# Fitting a minibinder to a bacterial J domain-containing protein

Our target was a J domain-containing protein from Bacteroidota, or possibly just one domain of it. The site lay mostly on helices, where hydrophobic side chains sat among arginines and lysines, with an exposed loop alongside. Every structure and binding effect here came from a prediction model, so treat them as plausible estimates and not as measurements.

The target sequence: MDYFDTLQVPVQIFLDEKLLRQQYLRLSREVHPDFHTLKDEDSREQSLVSATAITNAYTCLKDFDSRLQYILKESGVLAVDEKSTLPPDFLMEMMDFNDAILGADTDDARAVLKEDLRKMEDALLGEVSPYLQSFDSGKREMDVLQPIKDFYMKKRYLWRLQQQLNSRA

The starting binder, a 66-residue miniprotein: PPPSYPELLLAALRALQRARANGADEEEEDEAADLLVEYYIAYFLSDGARSPMSEEDLDAFFDALQ

Structure prediction before any mutation:
């Protein structure tokens, strides 16, 4: 996975974000085009290309959701036209949440729903954690990747519901 | 007028230096460092090639984050 190689960090879902920042800063300093202003134009252009690649990698990997999506795409399990494969029971529960959000007229009602969504996300993370740890240990089989993909798809749906709640303020 | 990205970057650097002078703990320094990196990325992506910082200012920025 090119972004992890670019920043010289391990391919991990639970990536050390302080290490990631340190690697970004070290590499950015080494290649920064403004430190190379006394060099010829070709060297300066190569420094800009390198610094841009390092910055793109960092911007993707610093955020948990972006990092997870990137890993799933690079692992070949997340398609461009990804259709929902979410279980019917999960979709029914999400419809109930969506109806509750549309009816939430008070700050107290919205706060309760925000907490319920946070609890659901925590439960999803707990259920998938052994698979995330297996991935970080180097396992790349579909019986590890499929639960992680399912978690990502569910988390993305919950994120949408949370945004709907925040926009009703 | 709104400040330029080099001005925002130097202001964030001064904020980190003030936090250190005031005895900030490691978590407070990490939060300041994260903000400083965020402004650096914004500067780089929008104005970096067109509005270069001096080597002196860049050295001060990277030295502060070591």
């Amino acid at each position: 996975m090119d972004y992890f190689d670019t920043l010289q960090v391990p391919v991990q879902i639970f990536l050390d974000e302080k290490l990631l920042r340190q690697q970004y800063l070290r590499l950015s300093r080494e290649v920064h085009p403004d430190f190379h202003t006394l060099k010829d134009e070709d060297s300066r252009e190569q420094s800009l290309v390198s610094a841009t690649a390092i910055t793109n990698a960092y911007t993707c990997l610093k955020d948990f959701d972006s990092r997870l999506q990137y890993i799933l795409k690079e692992s070949g399990v997340l398609a461009v036209d990804e259709k929902s494969t979410l279980p019917p029971d999960f979709l029914m529960e999400m419809m109930d949440f969506n109806d509750a959000i549309l009816g939430a007229d008070t700050d107290d009602a919205r706060a309760v729903l925000k907490e319920d969504l946070r609890k659901m996300e925590d439960a999803l993370l707990g259920e998938v954690s052994p698979y995330l740890q297996s991935f970080d240990s180097g396992k790349r089989e579909m019986d590890v990747l499929q639960p992680i993909k399912d978690f990502y798809m569910k988390k993305r749906y919950l994120w949408r519901l949370q945004q709907q709640l925040n926009s009703r303020a | 007028p709104p400040p330029s990205y080099p001005e925002l970057l130097l202001a964030a650097l001064r904020a980190l230096q003030r936090a250190r002078a005031n005895g900030a703990d490691e978590e407070e320094e990490d939060e300041a460092a994260d903000l400083l990196v965020e402004y650096y990325i914004a500067y780089f992506l929008s104005d970096g090639a067109r509005s270069p910082m001096s080597e002196e200012d860049l050295d001060a920025f990277f030295d502060a984050l070591q």

The binder met the target mainly through its helices 2 and 3. Each candidate was made from the running best and compared with it, and substitutions always refer to the binder.

## The packed faces of helices 2 and 3

We began with E55I+F62S+L65P. Glu55 had rested on the target's Phe35, Leu65 on its Leu25, and Phe62 across its Leu25, Ser28, Arg29, His32 and Phe35. The predicted binding verdict: much worsened, with no reliable pose. Losing a broad aromatic contact and putting proline into a helix were both plausible causes.

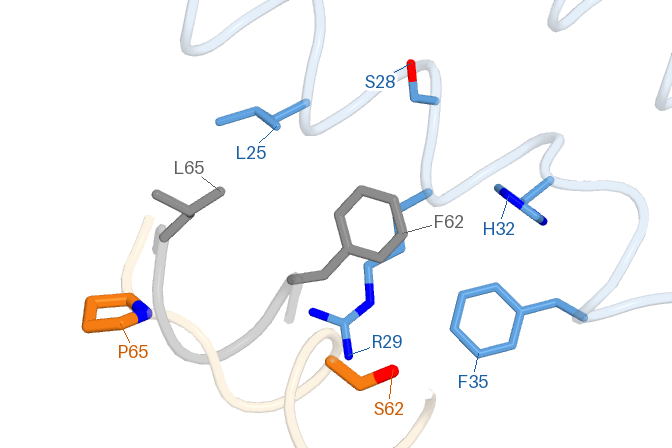
F62S and L65P, laid onto the earlier pose near the target's Leu25, Arg29 and Phe35, with old side chains gray, new ones orange and target residues blue. Only one of the repeated predictions is pictured each time, with dashes for its possible hydrogen bonds; the text follows the consensus of the predictions, so the two can differ.

Next came F44V, in helix 2, where Phe44 had touched the target's Pro33, Leu48, Ala51, Thr52 and Thr55. Now, when it came to F44V, predicted binding got better, and this became the running best. Valine touched only the target's Ala51. The binder's Tyr40 gained the target's Ser28, while Ala33 and Val37 loosened from the target's Arg21 and Tyr58, respectively. Perhaps the ring had been too bulky for the helix to settle.

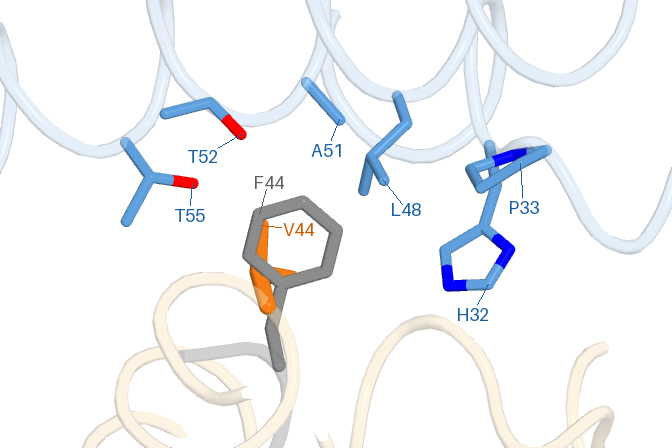
F44V beside the target's Pro33, Leu48, Ala51, Thr52 and Thr55.

In E26L+A33V+F62A, Glu26 had formed a salt bridge with the target's Lys18, Ala33 had grazed its Arg21, and Phe62 had covered its Leu25, Ser28, Arg29 and Phe35. This variant was predicted to be a far weaker binder than the running best, and its placement was uncertain. It gave up a charge pair and a large packing surface together, and either could have mattered.

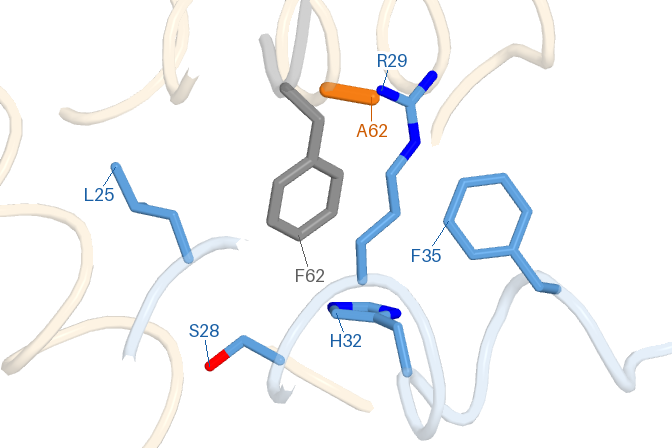
F62A, laid onto the earlier pose, with the target's Leu25, Ser28, Arg29, His32 and Phe35.

## Around the target's Arg29 and His32

D63K changed a helix 3 aspartate that had paired with the target's Arg29. The predicted binding outcome, against the running best, was a loss. Lysine found no lasting partner, which suggested that the arginine benefited from an acidic group nearby.

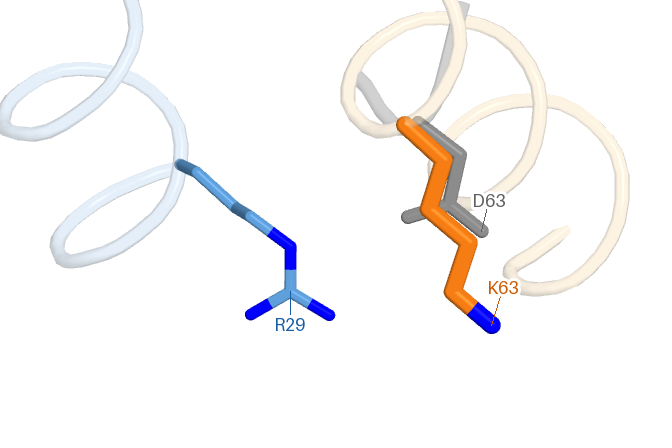
D63K next to the target's Arg29.

Then came Y40E+D59T+D63E. Tyr40 had lain against the target's Tyr24, Ser28 and His32. Both aspartates had paired with its Arg29, and Asp59 had also touched its Phe35. The modelled verdict: binding worsened sharply, and no convincing complex emerged. Position 63 stayed acidic, so suspicion fell more on the lost ring or the lost charge at 59.

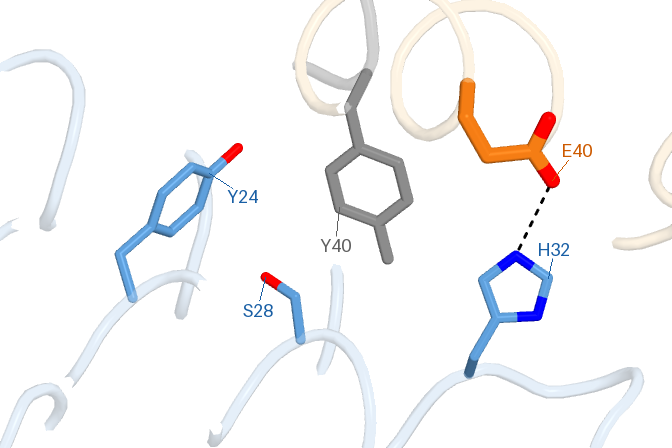
Y40E among the target's Tyr24, Ser28 and His32.

## Helix 2 and the connecting loop

In I41L+R50M+P52A, Ile41 had nestled against the target's Tyr24, Thr55, Tyr58 and Lys62. In the binder's loop, Arg50 had lacked a regular partner, and Pro52 had brushed the target's Asp34 and Arg44. Here, predicted binding got much worse, with no trustworthy pose. Leucine's different branching might have fitted poorly, or the loop might have needed proline's rigidity.

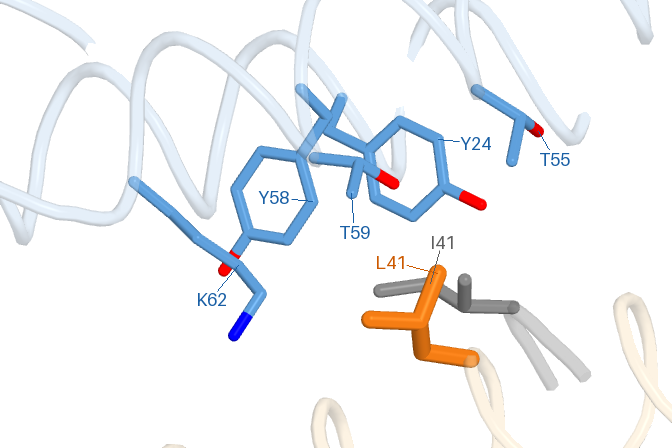
I41L with the target's Tyr24, Thr55, Tyr58 and Lys62.

A33P+D34E+I41P changed that same isoleucine, along with Ala33, at the fringe of the target's Arg21, and Asp34, which formed a salt bridge with that arginine. The variant was expected to bind far more weakly than the running best, and it could not be placed with confidence. Proline lacks the backbone hydrogen that a helix uses for bonding, so the new prolines probably disrupted helix 2.

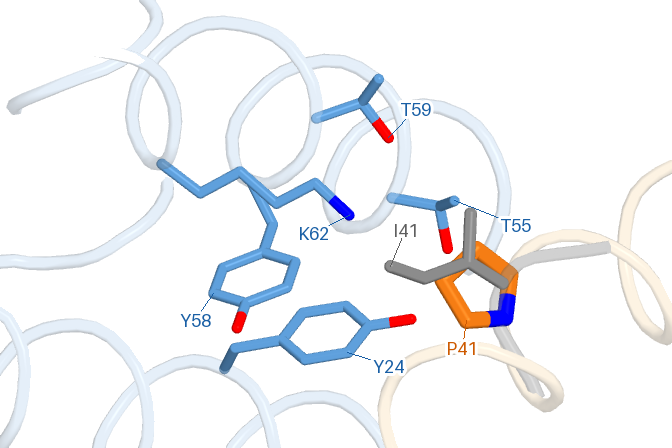
I41P with the target's Tyr24, Thr55, Tyr58 and Lys62.

D34E+P52A+F61M+F62Q revisited the binder's Asp34 and Pro52 and replaced both helix 3 phenylalanines. Phe61 had touched the target's Leu25, and Phe62 the patch from there to Phe35. The computed outcome was a large loss, in a different pose. Glu34 kept the target's Arg21 and added its Lys62 and Tyr58, while Ala52 had no partner. Met61 moved to the target's Phe35, and Gln62 to its Asp34 and Phe35. The rings had probably helped hold helix 3 over the target's Leu25.

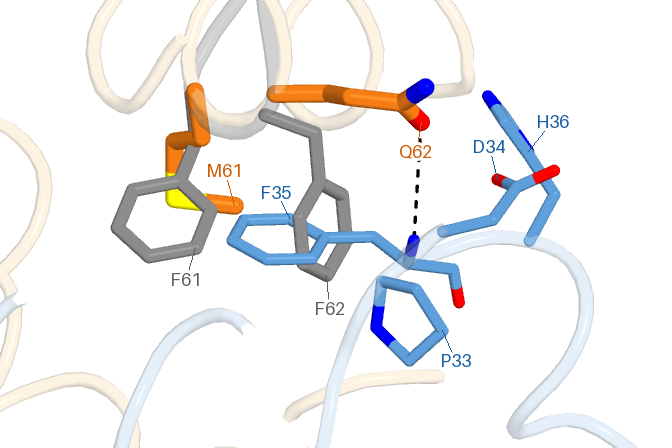
F62Q and F61M, with the old binder laid onto the new pose, near the target's Asp34 and Phe35.

The next candidate was A33I+E38A+L45Y+E55D. Ala33 had skimmed the target's Arg21, Glu38 had paired with its Lys62, Leu45 had leaned on its Thr55, and Glu55 on its Phe35. The predicted verdict: about steady, so the running best stayed.

Ile33 packed against the target's Arg21. Tyr45 kept the target's Thr55 and hydrogen-bonded to its Asn56 and Thr59, while Asp55 kept its Phe35 and reached His36. But the salt bridge at 38 vanished, the binder's Tyr40 left the target's His32, and the binder's Tyr43 and Met53 lost hydrogen bonds to the target's Asp34. Gains and losses may have cancelled.

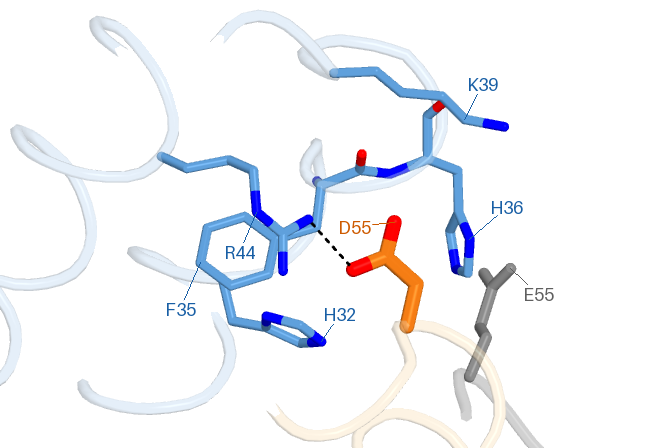
E55D near the target's Phe35 and His36.

## Helix 3 and its approach to the target

A33K+L58W+F62A changed Ala33, beside the target's Arg21, Leu58, which lay on its His32, Asp34 and Phe35, and the broadly packed Phe62. With these substitutions, predicted binding got far worse, and no dependable pose appeared. Lysine near arginine, crowding by tryptophan and a gap at 62 were all possible explanations.

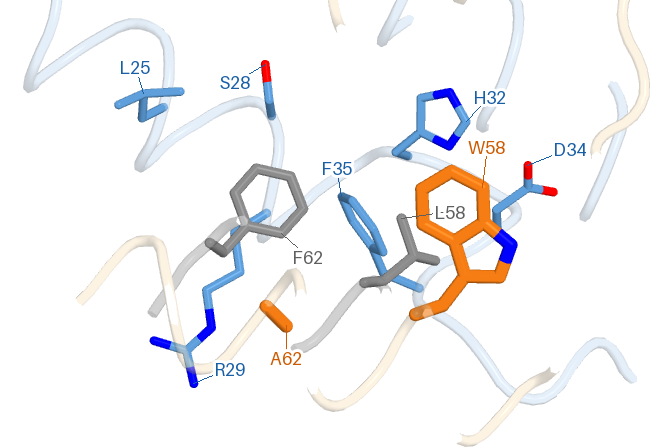
F62A and L58W with the target's Leu25, Arg29, His32, Asp34 and Phe35.

L65Y replaced a leucine that had packed against the target's Leu25. The L65Y variant was a much weaker binder than the running best in the prediction. Yet tyrosine still touched that leucine, and the binder's Val37 regained the target's Tyr58. The contacts did not explain the drop, although a polar hydroxyl might have suited this greasy spot poorly.

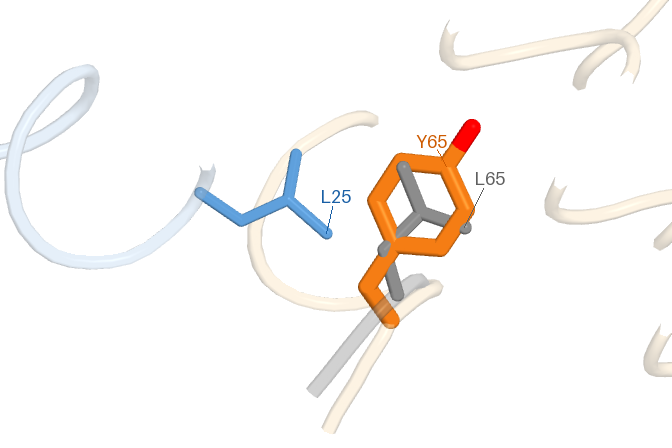
L65Y beside the target's Leu25.

In E26D+S51Y+E55V+F62Y, Glu26 had paired with the target's Lys18, Ser51 had held no partner, Glu55 had touched the target's Phe35, and Phe62 had filled its usual patch. The expected binding outcome was a heavy loss. Asp26 lost the lysine, Tyr51 found nothing, and Val55 kept the target's Phe35. Tyr62 touched the target's Phe35 and Arg29, hydrogen-bonding to the arginine's backbone, but left its Leu25 and Ser28. A shortened acid and a shifted ring could both have contributed.

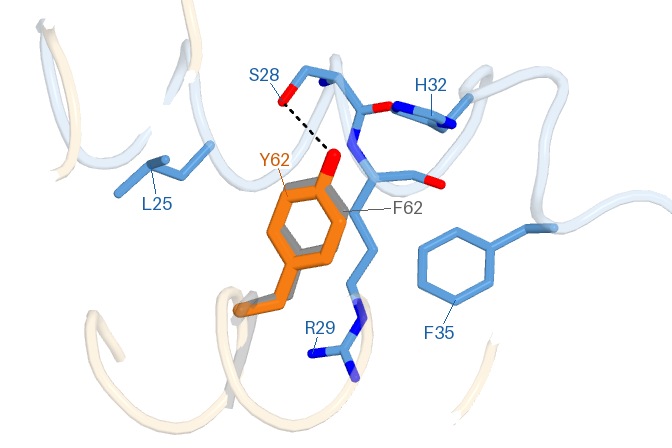
F62Y with the target's Leu25, Ser28, Arg29, His32 and Phe35.

Then we had M53Y+L58H+D59Q. The backbone of Met53 had hydrogen-bonded to the target's Asp34, Leu58 had packed on the target's loop, and Asp59 had engaged its Arg29 and Phe35. The computed verdict: greatly worsened, with no credible pose. A more polar residue at 58 and a neutral one at 59 might have weakened packing and charge pairing together.

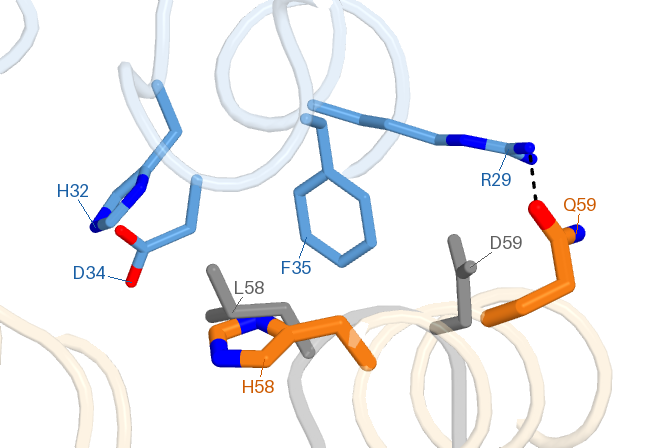
L58H and D59Q near the target's Arg29, His32, Asp34 and Phe35.

M53N changed only that loop methionine, with its backbone bond to the target's Asp34. When it came to M53N, modelled binding got worse. Asparagine made no persistent contact, the binder's Tyr43 and Leu58 also lost the target's Asp34, and its Tyr40 lost the target's His32. Since a side-chain change undid a backbone bond, methionine had probably helped shape the binder's loop.

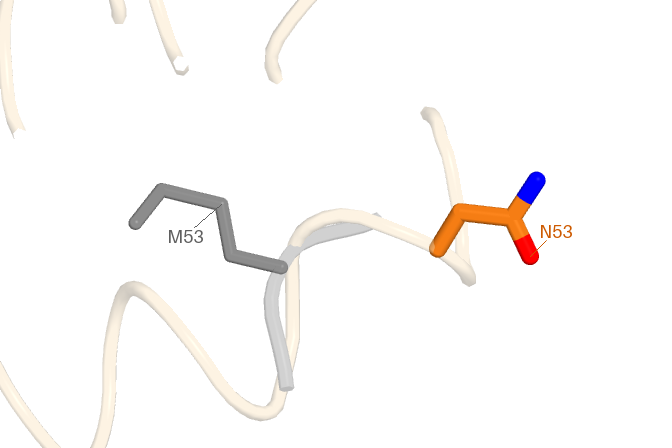
M53N, with the old binder laid onto the new pose and no target residue close enough to be drawn.

D34K+E55D+L58I+F62M altered Asp34, a partner of the target's Arg21, and Glu55, Leu58 and Phe62, which all touched its Phe35. This variant was predicted to bind far more weakly than the running best, and its position was unresolved. Lysine at 34 would be expected to repel the arginine, though the reshaped helix 3 face might also have been responsible.

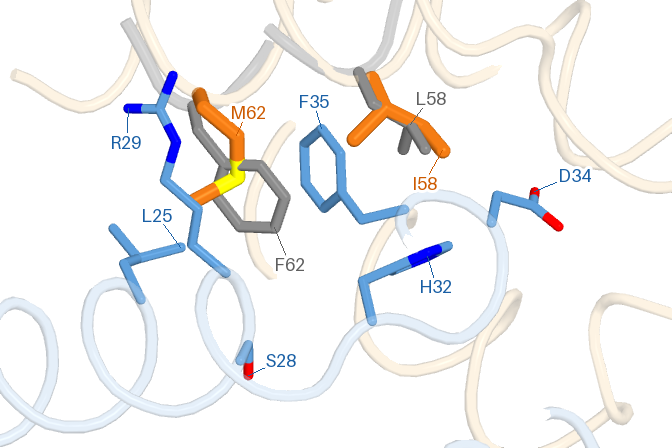
F62M and L58I, laid onto the earlier pose, near the target's Leu25, Arg29, His32 and Phe35.

## Helix 2 and the binder's C-terminal end

In V37I+Y43W+Q66D, Val37 had packed against the target's Arg21, Tyr24 and Leu25, Tyr43 had hydrogen-bonded to its Asp34, and Gln66 had just reached its Arg29. The predicted outcome was a gain, and this became the running best. Ile37 touched the target's Arg21 and Leu25, Trp43 had no stable partner, and Asp66 only grazed Arg29. The binder's Leu58 lost the target's Asp34. These contacts offered no clear explanation, though extra hydrophobic bulk or negative charge might have helped.

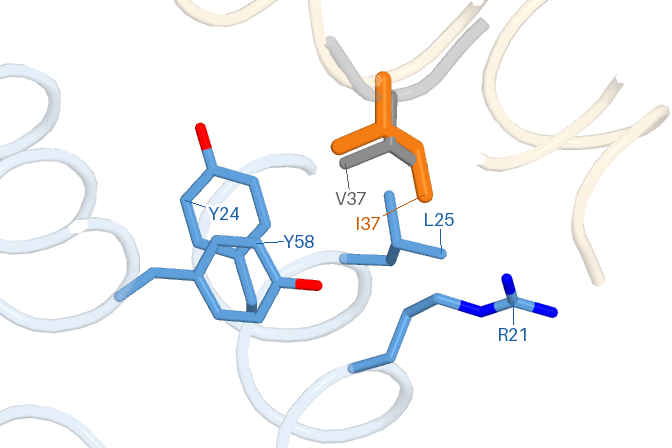
V37I with the target's Arg21, Tyr24, Leu25 and Tyr58.

L45N replaced the leucine resting on the target's Thr55. The predicted verdict for L45N: worsened. Asparagine made only glancing contact with the target's Thr55 and Asn56, while the target's Lys18 traded the binder's Asp30 for its Glu26. Leucine and tyrosine had both packed on that threonine, so this position seemed to want nonpolar surface.

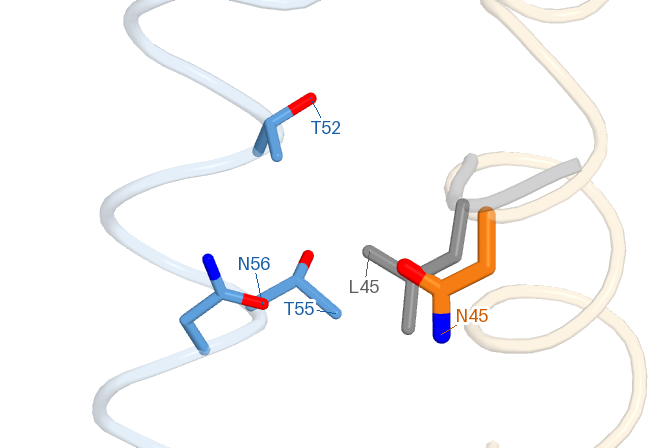
L45N beside the target's Thr52, Thr55 and Asn56.

In E29I+E38N+D63K+L65F, Glu29 had lacked a target partner, Glu38 had paired with the target's Lys62, Asp63 with its Arg29, and Leu65 had touched its Leu25. With this combination, predicted binding got better, and it became the running best. Ile29 stayed out of contact, Asn38 hydrogen-bonded to the target's Lys62, and Phe65 packed on its Leu25 without tyrosine's hydroxyl. Lys63 scarcely met the target's Arg29, but the binder's Asp66 now formed a salt bridge with it. That substitute partner might explain why D63K, costly alone, was tolerated here. No single substitution could be given the credit.

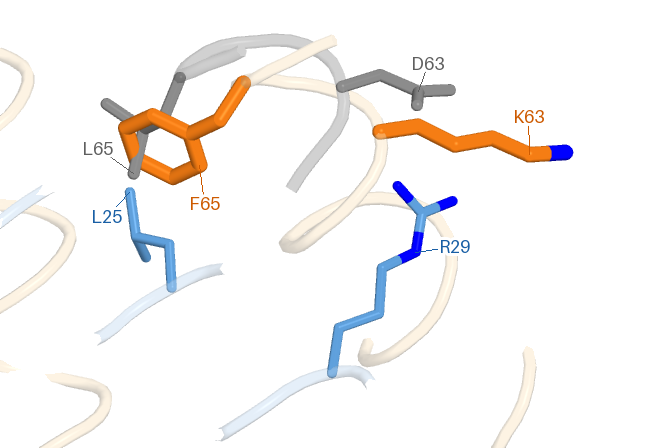
L65F and D63K with the target's Leu25 and Arg29.

## The interface as a whole

That candidate was the best overall, carrying F44V+V37I+Y43W+Q66D+E29I+E38N+D63K+L65F. It was predicted to bind far better than the starting design, with a confidently modelled interface.

Its sequence: PPPSYPELLLAALRALQRARANGADEEEIDEAADLLINYYIAWVLSDGARSPMSEEDLDAFFKAFD

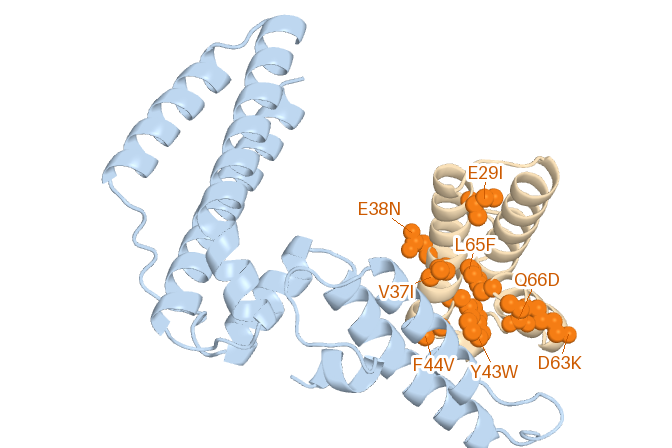
The final complex, with the target pale blue, the binder pale orange and side chains that differ from the start as orange spheres.

So what did this target want? On helix 2, the predictions favored hydrophobic side chains, with Ile37, Tyr40 and Ile41 around the target's Tyr24, Trp43 at its His32, and Leu45 on its Thr55. At 44, facing the target's Ala51, they preferred a small valine to phenylalanine. On helix 3, they favored Phe61 and Phe65 on the target's Leu25, with Leu58 and Phe62 at its His32. Every candidate that replaced Phe62 fared much worse, although it was never changed alone.

Around that core, the predictions favored acids facing the target's positive charges: Glu26, Asp30 and Asp34 for its Lys18 and Arg21, and an aspartate at 63 or 66 for its Arg29. A neutral Asn38 appeared sufficient for its Lys62. They argued against prolines within the contact helices, asparagine at 45 or 53, tyrosine at 65, and taking an acid away from the target's Arg29 without supplying another.